Interviewer: A phenylalanine sits on a loop of our target, a DUF6968 domain-containing protein from Nocardia, and we have a 63-residue helical minibinder to work with.

The target sequence is: MNNELGQVVVATTVVNGEREVCIEVSDPRQDNSAHDWLCTYRIDGSRDHTVRGPDRLAAVYVALLEAEKAAARAVPGVGRLRHAARAVVADAREFGAPLGARAVHTSAGPVVITIGRPRQDPNRPHTYLCPFRIDDRTEAFGQGFNEIQAVMSAIRSVGAIVGIPGNWLAPTENTVPEGFLLSRSTR

The starting binder is: SEEEEFKKSPSKELKEMLKDLKELFDEFKDFIKPPSEKDEKIAKKDLEEDAEDLKDYFKFLVS

Predicted complex (target, then binder):
Amino acid sequence: MNNELGQVVVATTVVNGEREVCIEVSDPRQDNSAHDWLCTYRIDGSRDHTVRGPDRLAAVYVALLEAEKAAARAVPGVGRLRHAARAVVADAREFGAPLGARAVHTSAGPVVITIGRPRQDPNRPHTYLCPFRIDDRTEAFGQGFNEIQAVMSAIRSVGAIVGIPGNWLAPTENTVPEGFLLSRSTR
Amino acid sequence: SEEEEFKKSPSKELKEMLKDLKELFDEFKDFIKPPSEKDEKIAKKDLEEDAEDLKDYFKFLVS
Repeated sequence: MNNELGQVVVATTVVNGEREVCIEVSDPRQDNSAHDWLCTYRIDGSRDHTVRGPDRLAAVYVALLEAEKAAARAVPGVGRLRHAARAVVADAREFGAPLGARAVHTSAGPVVITIGRPRQDPNRPHTYLCPFRIDDRTEAFGQGFNEIQAVMSAIRSVGAIVGIPGNWLAPTENTVPEGFLLSRSTR
Repeated sequence: SEEEEFKKSPSKELKEMLKDLKELFDEFKDFIKPPSEKDEKIAKKDLEEDAEDLKDYFKFLVS
């Protein structure tokens, strides 16, 4: 049953002594009957949980927040994190199919922010990188000891760079955040 | 093994990540300037929270 999670785009495996705990987040999909986006996550191979957001990135962010909370409660003791998404290896400058994108207003005008998929750093085996891009000019990486942490780091780094205080992807009701994102409800 | 190396130098990767985070902010802080001194302080605080999350997770991994 859980093989039907869909394409996994963020995954991490933590080791608690002799036990592995697997956290998986699927590629978001648009709800057929609504204009919301759905993102499913699963912890330790058990039941699936589905969350909503007004765009792909918001849906993934909510899923990552919930997965991060669960990891904080059930995170194993001693041991190194093992990644489960290592099968996707891409050039640091290649985005492929991103987790999502959002247009936001900044003090310098509107910019488009794209968050890529996390991957293991080929040079630092315990480090994971999550690429992000701000328009076509700024490309860098969030970092972490697992894929989820790397994505959250990228999101915080973007907020700091573009000067939008607080969490620029913080969940709101089912409404689309102010800015260019209203035009993306059909994606 | 990589696990034993990680335990012998448990802070090395953490220190590199924290340095990279600071260098990222320093490199790009002038790209899109915050509209106010208050907003700049909040943005810096968000990065400090990211650094604290890295430290907390690292402590958990090595505990």

What kind of evidence do we have?

Designer: Every structure and outcome here is a computed prediction, and no binding has been measured. The starting binder has no reliably predicted position on the target. Each variant changes the binder and is compared with the best design so far.

Interviewer: Would M17F + F28Q make the binder better?

Designer: Probably not; it looks worse. Helix 1 gains an aromatic ring at one position and trades another for a polar amide. The binder still finds no definite position, so contacts cannot explain the loss.

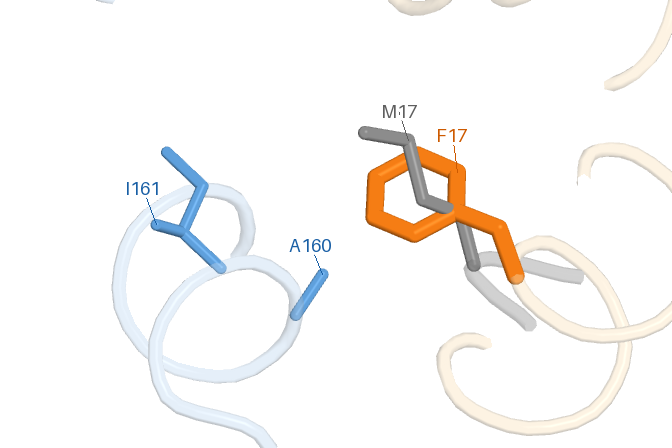
M17F near target A160 and I161, with the old binder overlaid on the new pose; in close-ups the old side chain is gray, the new one orange and target residues blue. Dashes in these pictures mark polar contacts in a single prediction; the text follows the consensus of the predictions, so the two can differ.

Interviewer: What is the expected effect of E27V?

Designer: It should weaken binding. Valine removes a charge from helix 1 and is less suited to helices than glutamate, but with placement still uncertain, the cause is open.

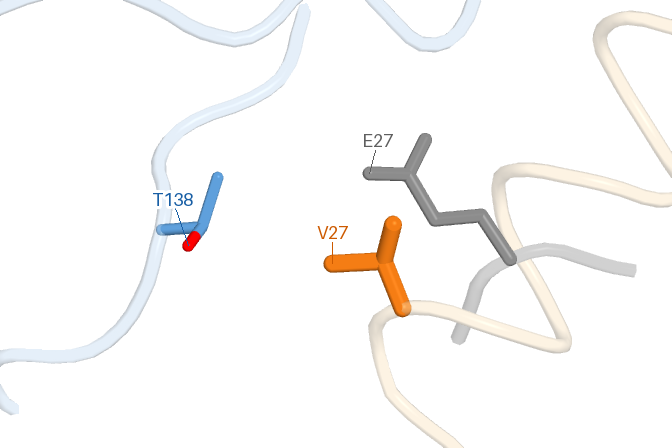
E27V with target T138.

Interviewer: Is M17F + E27V a gain or a loss?

Designer: A predicted loss. Making helix 1 more hydrophobic at both positions yields no dependable interface.

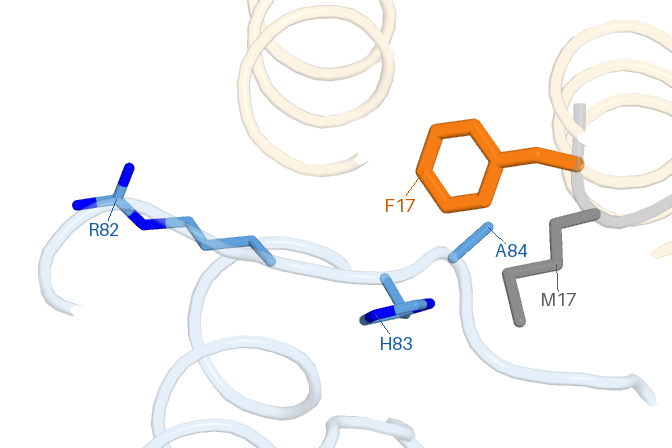
M17F near target R82, H83 and A84, with the old binder overlaid on the new pose.

Interviewer: F28M + L54F binds about as well as the starting design. True or false?

Designer: False; it is predicted to bind worse. Helix 1 loses a ring and helix 2 gains one, and the binder remains unsettled.

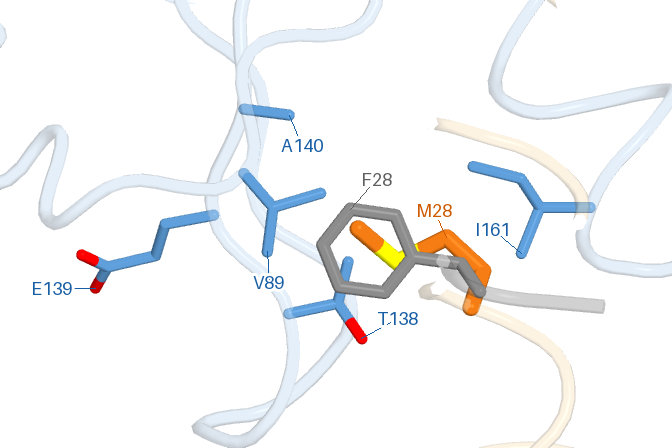
F28M with target V89, T138, E139, A140 and I161.

Interviewer: Would L24V + Y57K help?

Designer: Probably not; it looks worse. It shortens a hydrophobic side chain on helix 1 and replaces a ring with a charge on helix 2. There are no trustworthy contacts to compare.

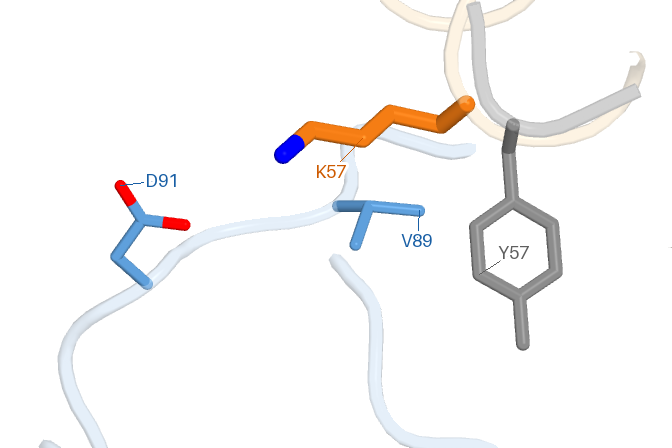
Y57K near target V89 and D91, with the old binder overlaid on the new pose.

Interviewer: What should we expect from D53W + L61W?

Designer: Weaker predicted binding. Tryptophans offer plenty of surface to bury, yet these two on helix 2 give the binder no clear place to sit.

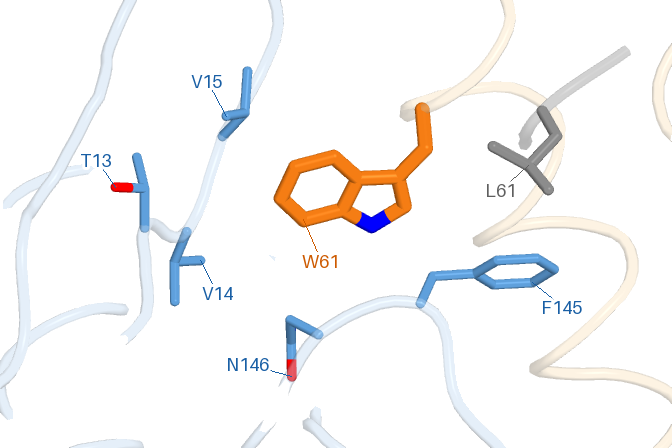
L61W near target T13, V14, V15, F145 and N146, with the old binder overlaid on the new pose.

Interviewer: D20N: gain or loss?

Designer: Seemingly a loss. It removes a charge from helix 1 while keeping the shape, and the uncertain placement offers no explanation.

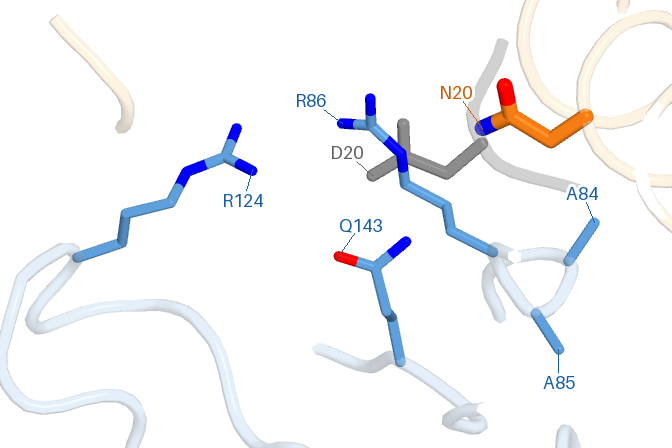
D20N with target A84, A85, R86, R124 and Q143.

Interviewer: Suppose I claim that D39P + L47M makes no difference.

Designer: The prediction disagrees; it comes out worse. Both changes lie in helix 2, where proline restricts the backbone and methionine adds flexibility, but I have no reliable contacts to judge either by.

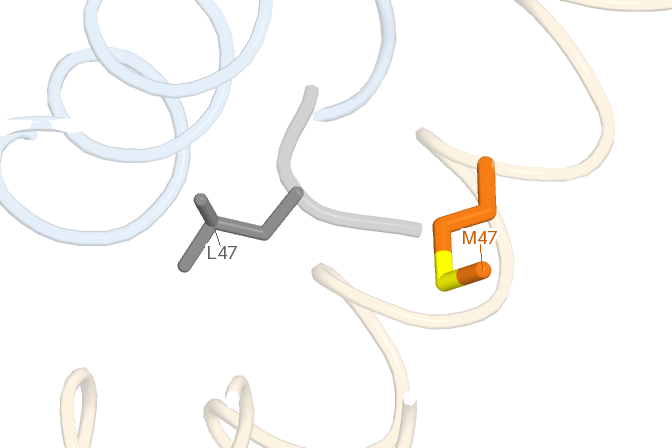
L47M, with the old binder overlaid on the new pose and no target residue close enough to draw.

Interviewer: Would P10L improve the binder?

Designer: Probably yes, and by a large margin. The binder now takes a definite position, with L10 of helix 1 resting against the target's H126 and F145, that loop phenylalanine. Leucine plausibly covers those rings better, and it restores the backbone NH that proline lacks, which may steady the helix. This becomes the best design so far, so P10L is carried forward.

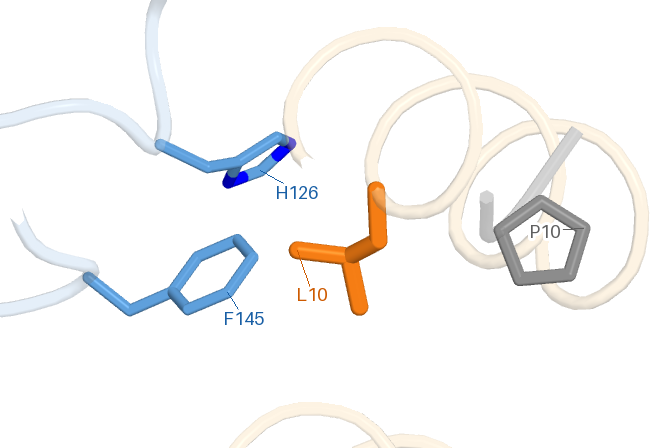
P10L with target H126 and F145, with the old binder overlaid on the new pose.

Interviewer: On that background, what is the expected effect of L54F?

Designer: Much weaker predicted binding. L54, on helix 2, lies against target F145. Phenylalanine reaches target H126 as well, but the binder shifts. Despite new contacts around that loop, binder E27 loses target I161, and binder I42 loses target G163 and I164. I infer that extra bulk at one end pries the other loose.

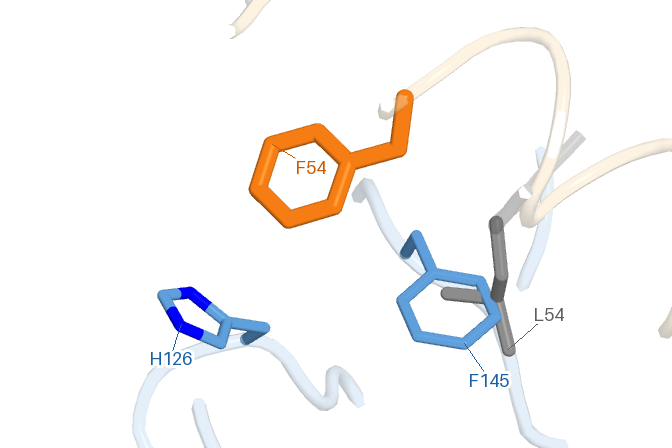
L54F with target H126 and F145, with the old binder overlaid on the new pose.

Interviewer: Is E27Y + K38R a gain or a loss?

Designer: Seemingly a large loss. Binder E27 touches target I161, whereas tyrosine finds no lasting partner. Position 38, on helix 2, has none with either side chain. Binder I42 also leaves target G163 and I164, and binder D46 loses its hydrogen bond to the target's A160 backbone. The tyrosine may fit poorly, though the changes are not separated.

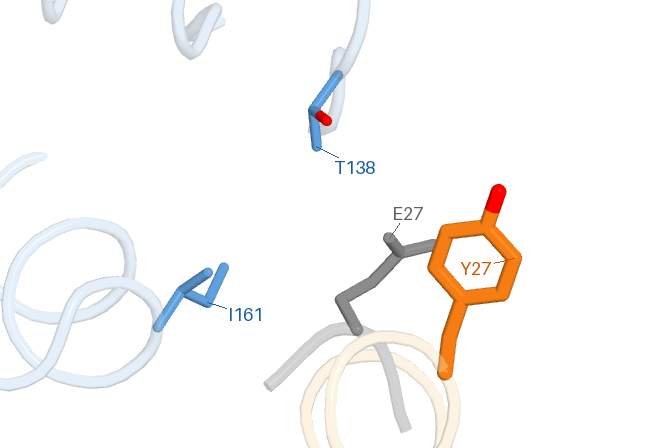
E27Y with target T138 and I161.

Interviewer: True or false: L24K + D39L about equals the best design so far.

Designer: False; it is predicted to be far worse. Binder L24 rests on target S157, while lysine instead hydrogen-bonds to the target's F141 backbone. Binder D39 only grazes target S107 and G163, and leucine sits more firmly on G163. Partly burying the lysine's charge might outweigh the new contacts, but either change could be responsible.

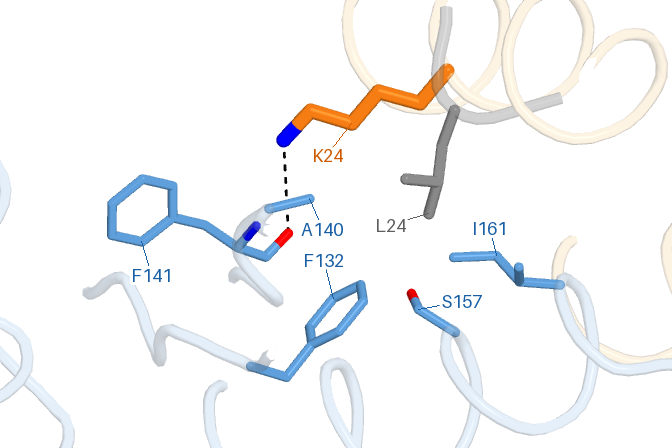
L24K with target F132, A140, F141, S157 and I161.

Interviewer: Would L47M alone make it better?

Designer: Probably not; it looks worse. Binder L47 lies against target A160. Methionine loses that contact, and binder E27 slips off target I161. Branched leucine seems to suit this small hydrophobic spot better than a flexible chain.

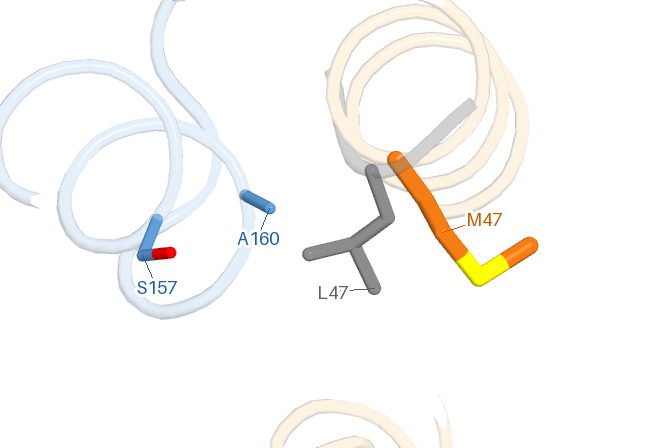
L47M with target S157 and A160.

Interviewer: What do you expect of D53E + L61Y?

Designer: A large drop in predicted binding. Binder D53 makes a salt bridge to target R156 and a backbone hydrogen bond to target Q149; glutamate keeps neither, despite having the same charge. Binder L61 covers target F145, whereas tyrosine merely brushes the target's E20. The binder shifts, and its D20 lets go of target Q143. Side-chain size may matter at either position.

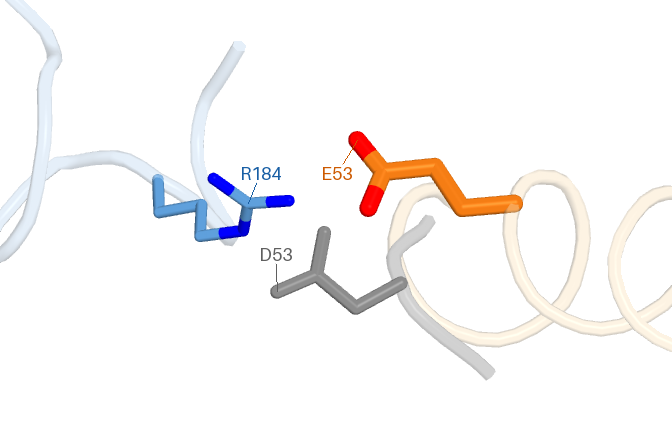
D53E near target R184, with the old binder overlaid on the new pose.

Interviewer: Does E13M + A43V gain or lose?

Designer: It appears to lose heavily, and the binder's placement becomes uncertain again. Binder E13 nestles against target R124 and H126, hydrogen-bonding to the H126 and T127 backbone and the T127 side chain. Methionine cannot reproduce that network. Binder A43 sits against target A160, where valine may be too bulky. Both could contribute.

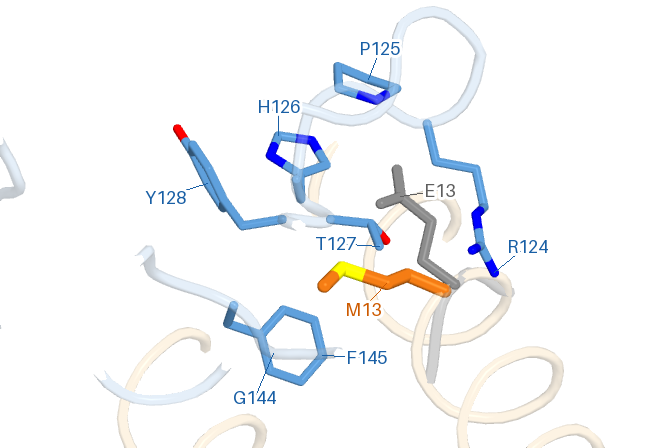
E13M with target R124, P125, H126, T127, Y128, G144 and F145, with the variant overlaid on the earlier design's pose.

Interviewer: F28V + I42Y leaves binding about the same. True or false?

Designer: False; the prediction is far worse. Valine keeps binder F28's contact with target I161 and adds A160. But binder I42 lies along target G163, I164 and P165, and tyrosine holds none of them. Binder D46 also loses target A160. That loop may prefer a compact side chain, though I cannot clear F28V.

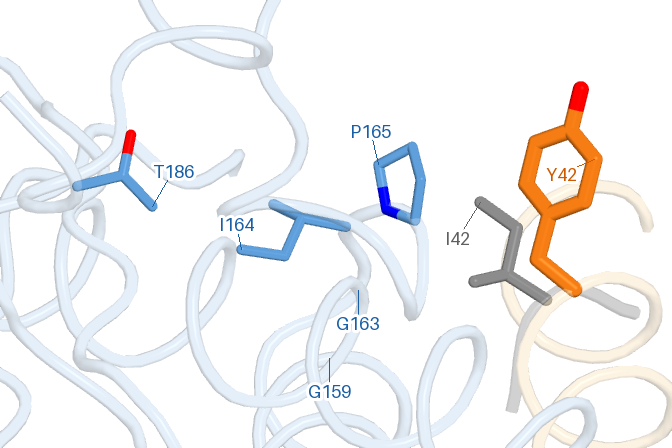
I42Y with target G159, G163, I164, P165 and T186.

Interviewer: Would E13S be an improvement?

Designer: Probably not; it looks worse. Serine hydrogen-bonds to the target's P125 backbone in place of glutamate's network. Binder S9 gains a bond to target H126, but binder E16 loses its salt bridge to target R124. This position seems to need both reach and hydrogen-bond acceptors, a combination neither serine nor methionine supplies well.

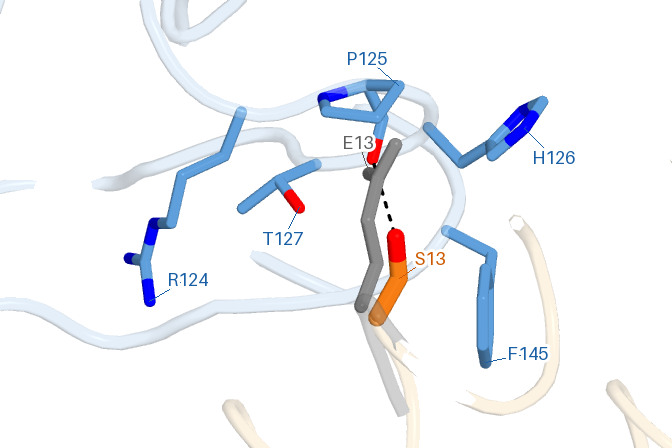
E13S with target R124, P125, H126, T127 and F145.

Interviewer: What is the expected effect of D39E + D46N?

Designer: It should strengthen binding. The longer E39 hydrogen-bonds to target S107 and rests on G163, both of which aspartate only grazes. Binder D46 bonds to the target backbone at A160 and G166; asparagine bonds at R156, I164 and G166, still touching A160 but no longer P165. Its amide can donate hydrogen bonds to backbone carbonyls, which a charged aspartate cannot. Binder F31 also gains target V111. The credit belongs to the pair, and both changes are kept.

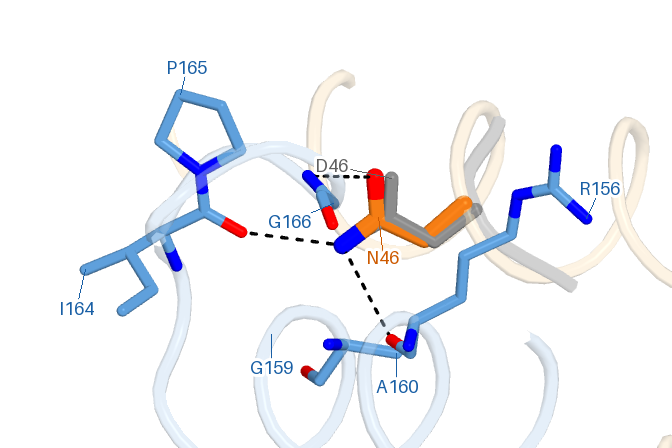
D46N with target R156, G159, A160, I164, P165 and G166.

Interviewer: Which design comes out best overall?

Designer: The one carrying P10L + D39E + D46N. It is predicted to bind far better than the start, with a confidently modelled interface.

Its sequence is: SEEEEFKKSLSKELKEMLKDLKELFDEFKDFIKPPSEKEEKIAKKNLEEDAEDLKDYFKFLVS

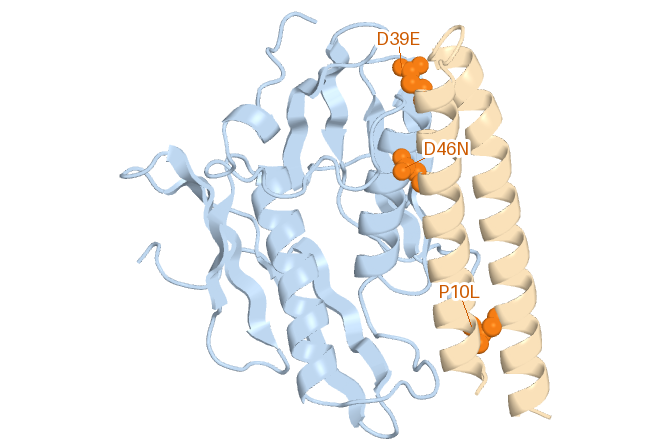
The whole final complex, with the target pale blue, the binder pale orange and the side chains that differ from the start as orange spheres.

Interviewer: So what does this target want from a binder?

Designer: The predictions favor a hydrophobic cradle around target F145, formed by binder L10, L14, M17, L54, Y57, F58 and L61. Beside it, binder E13 grips the target loop at H126 and T127, and binder E16 pairs with target R124.

Around the target helix from A160 to V162, they favor hydrophobic cover from binder L24, F28, F31, I32, A43 and L47, with I42 on the following loop. Polar partners complete the interface: binder E49, D50 and D53 for target R156, E39 for target S107, and N46 for exposed target backbone. Several of these positions are never varied, so their support comes from modelled contacts alone.

The clearest things to avoid are proline at binder position 10, phenylalanine at 54, serine at 13 and methionine at 47. Paired changes also suggest caution with tyrosine at 27, 42 or 61 and lysine at 24. The predictions favor side chains sized so that both ends of the interface stay seated together.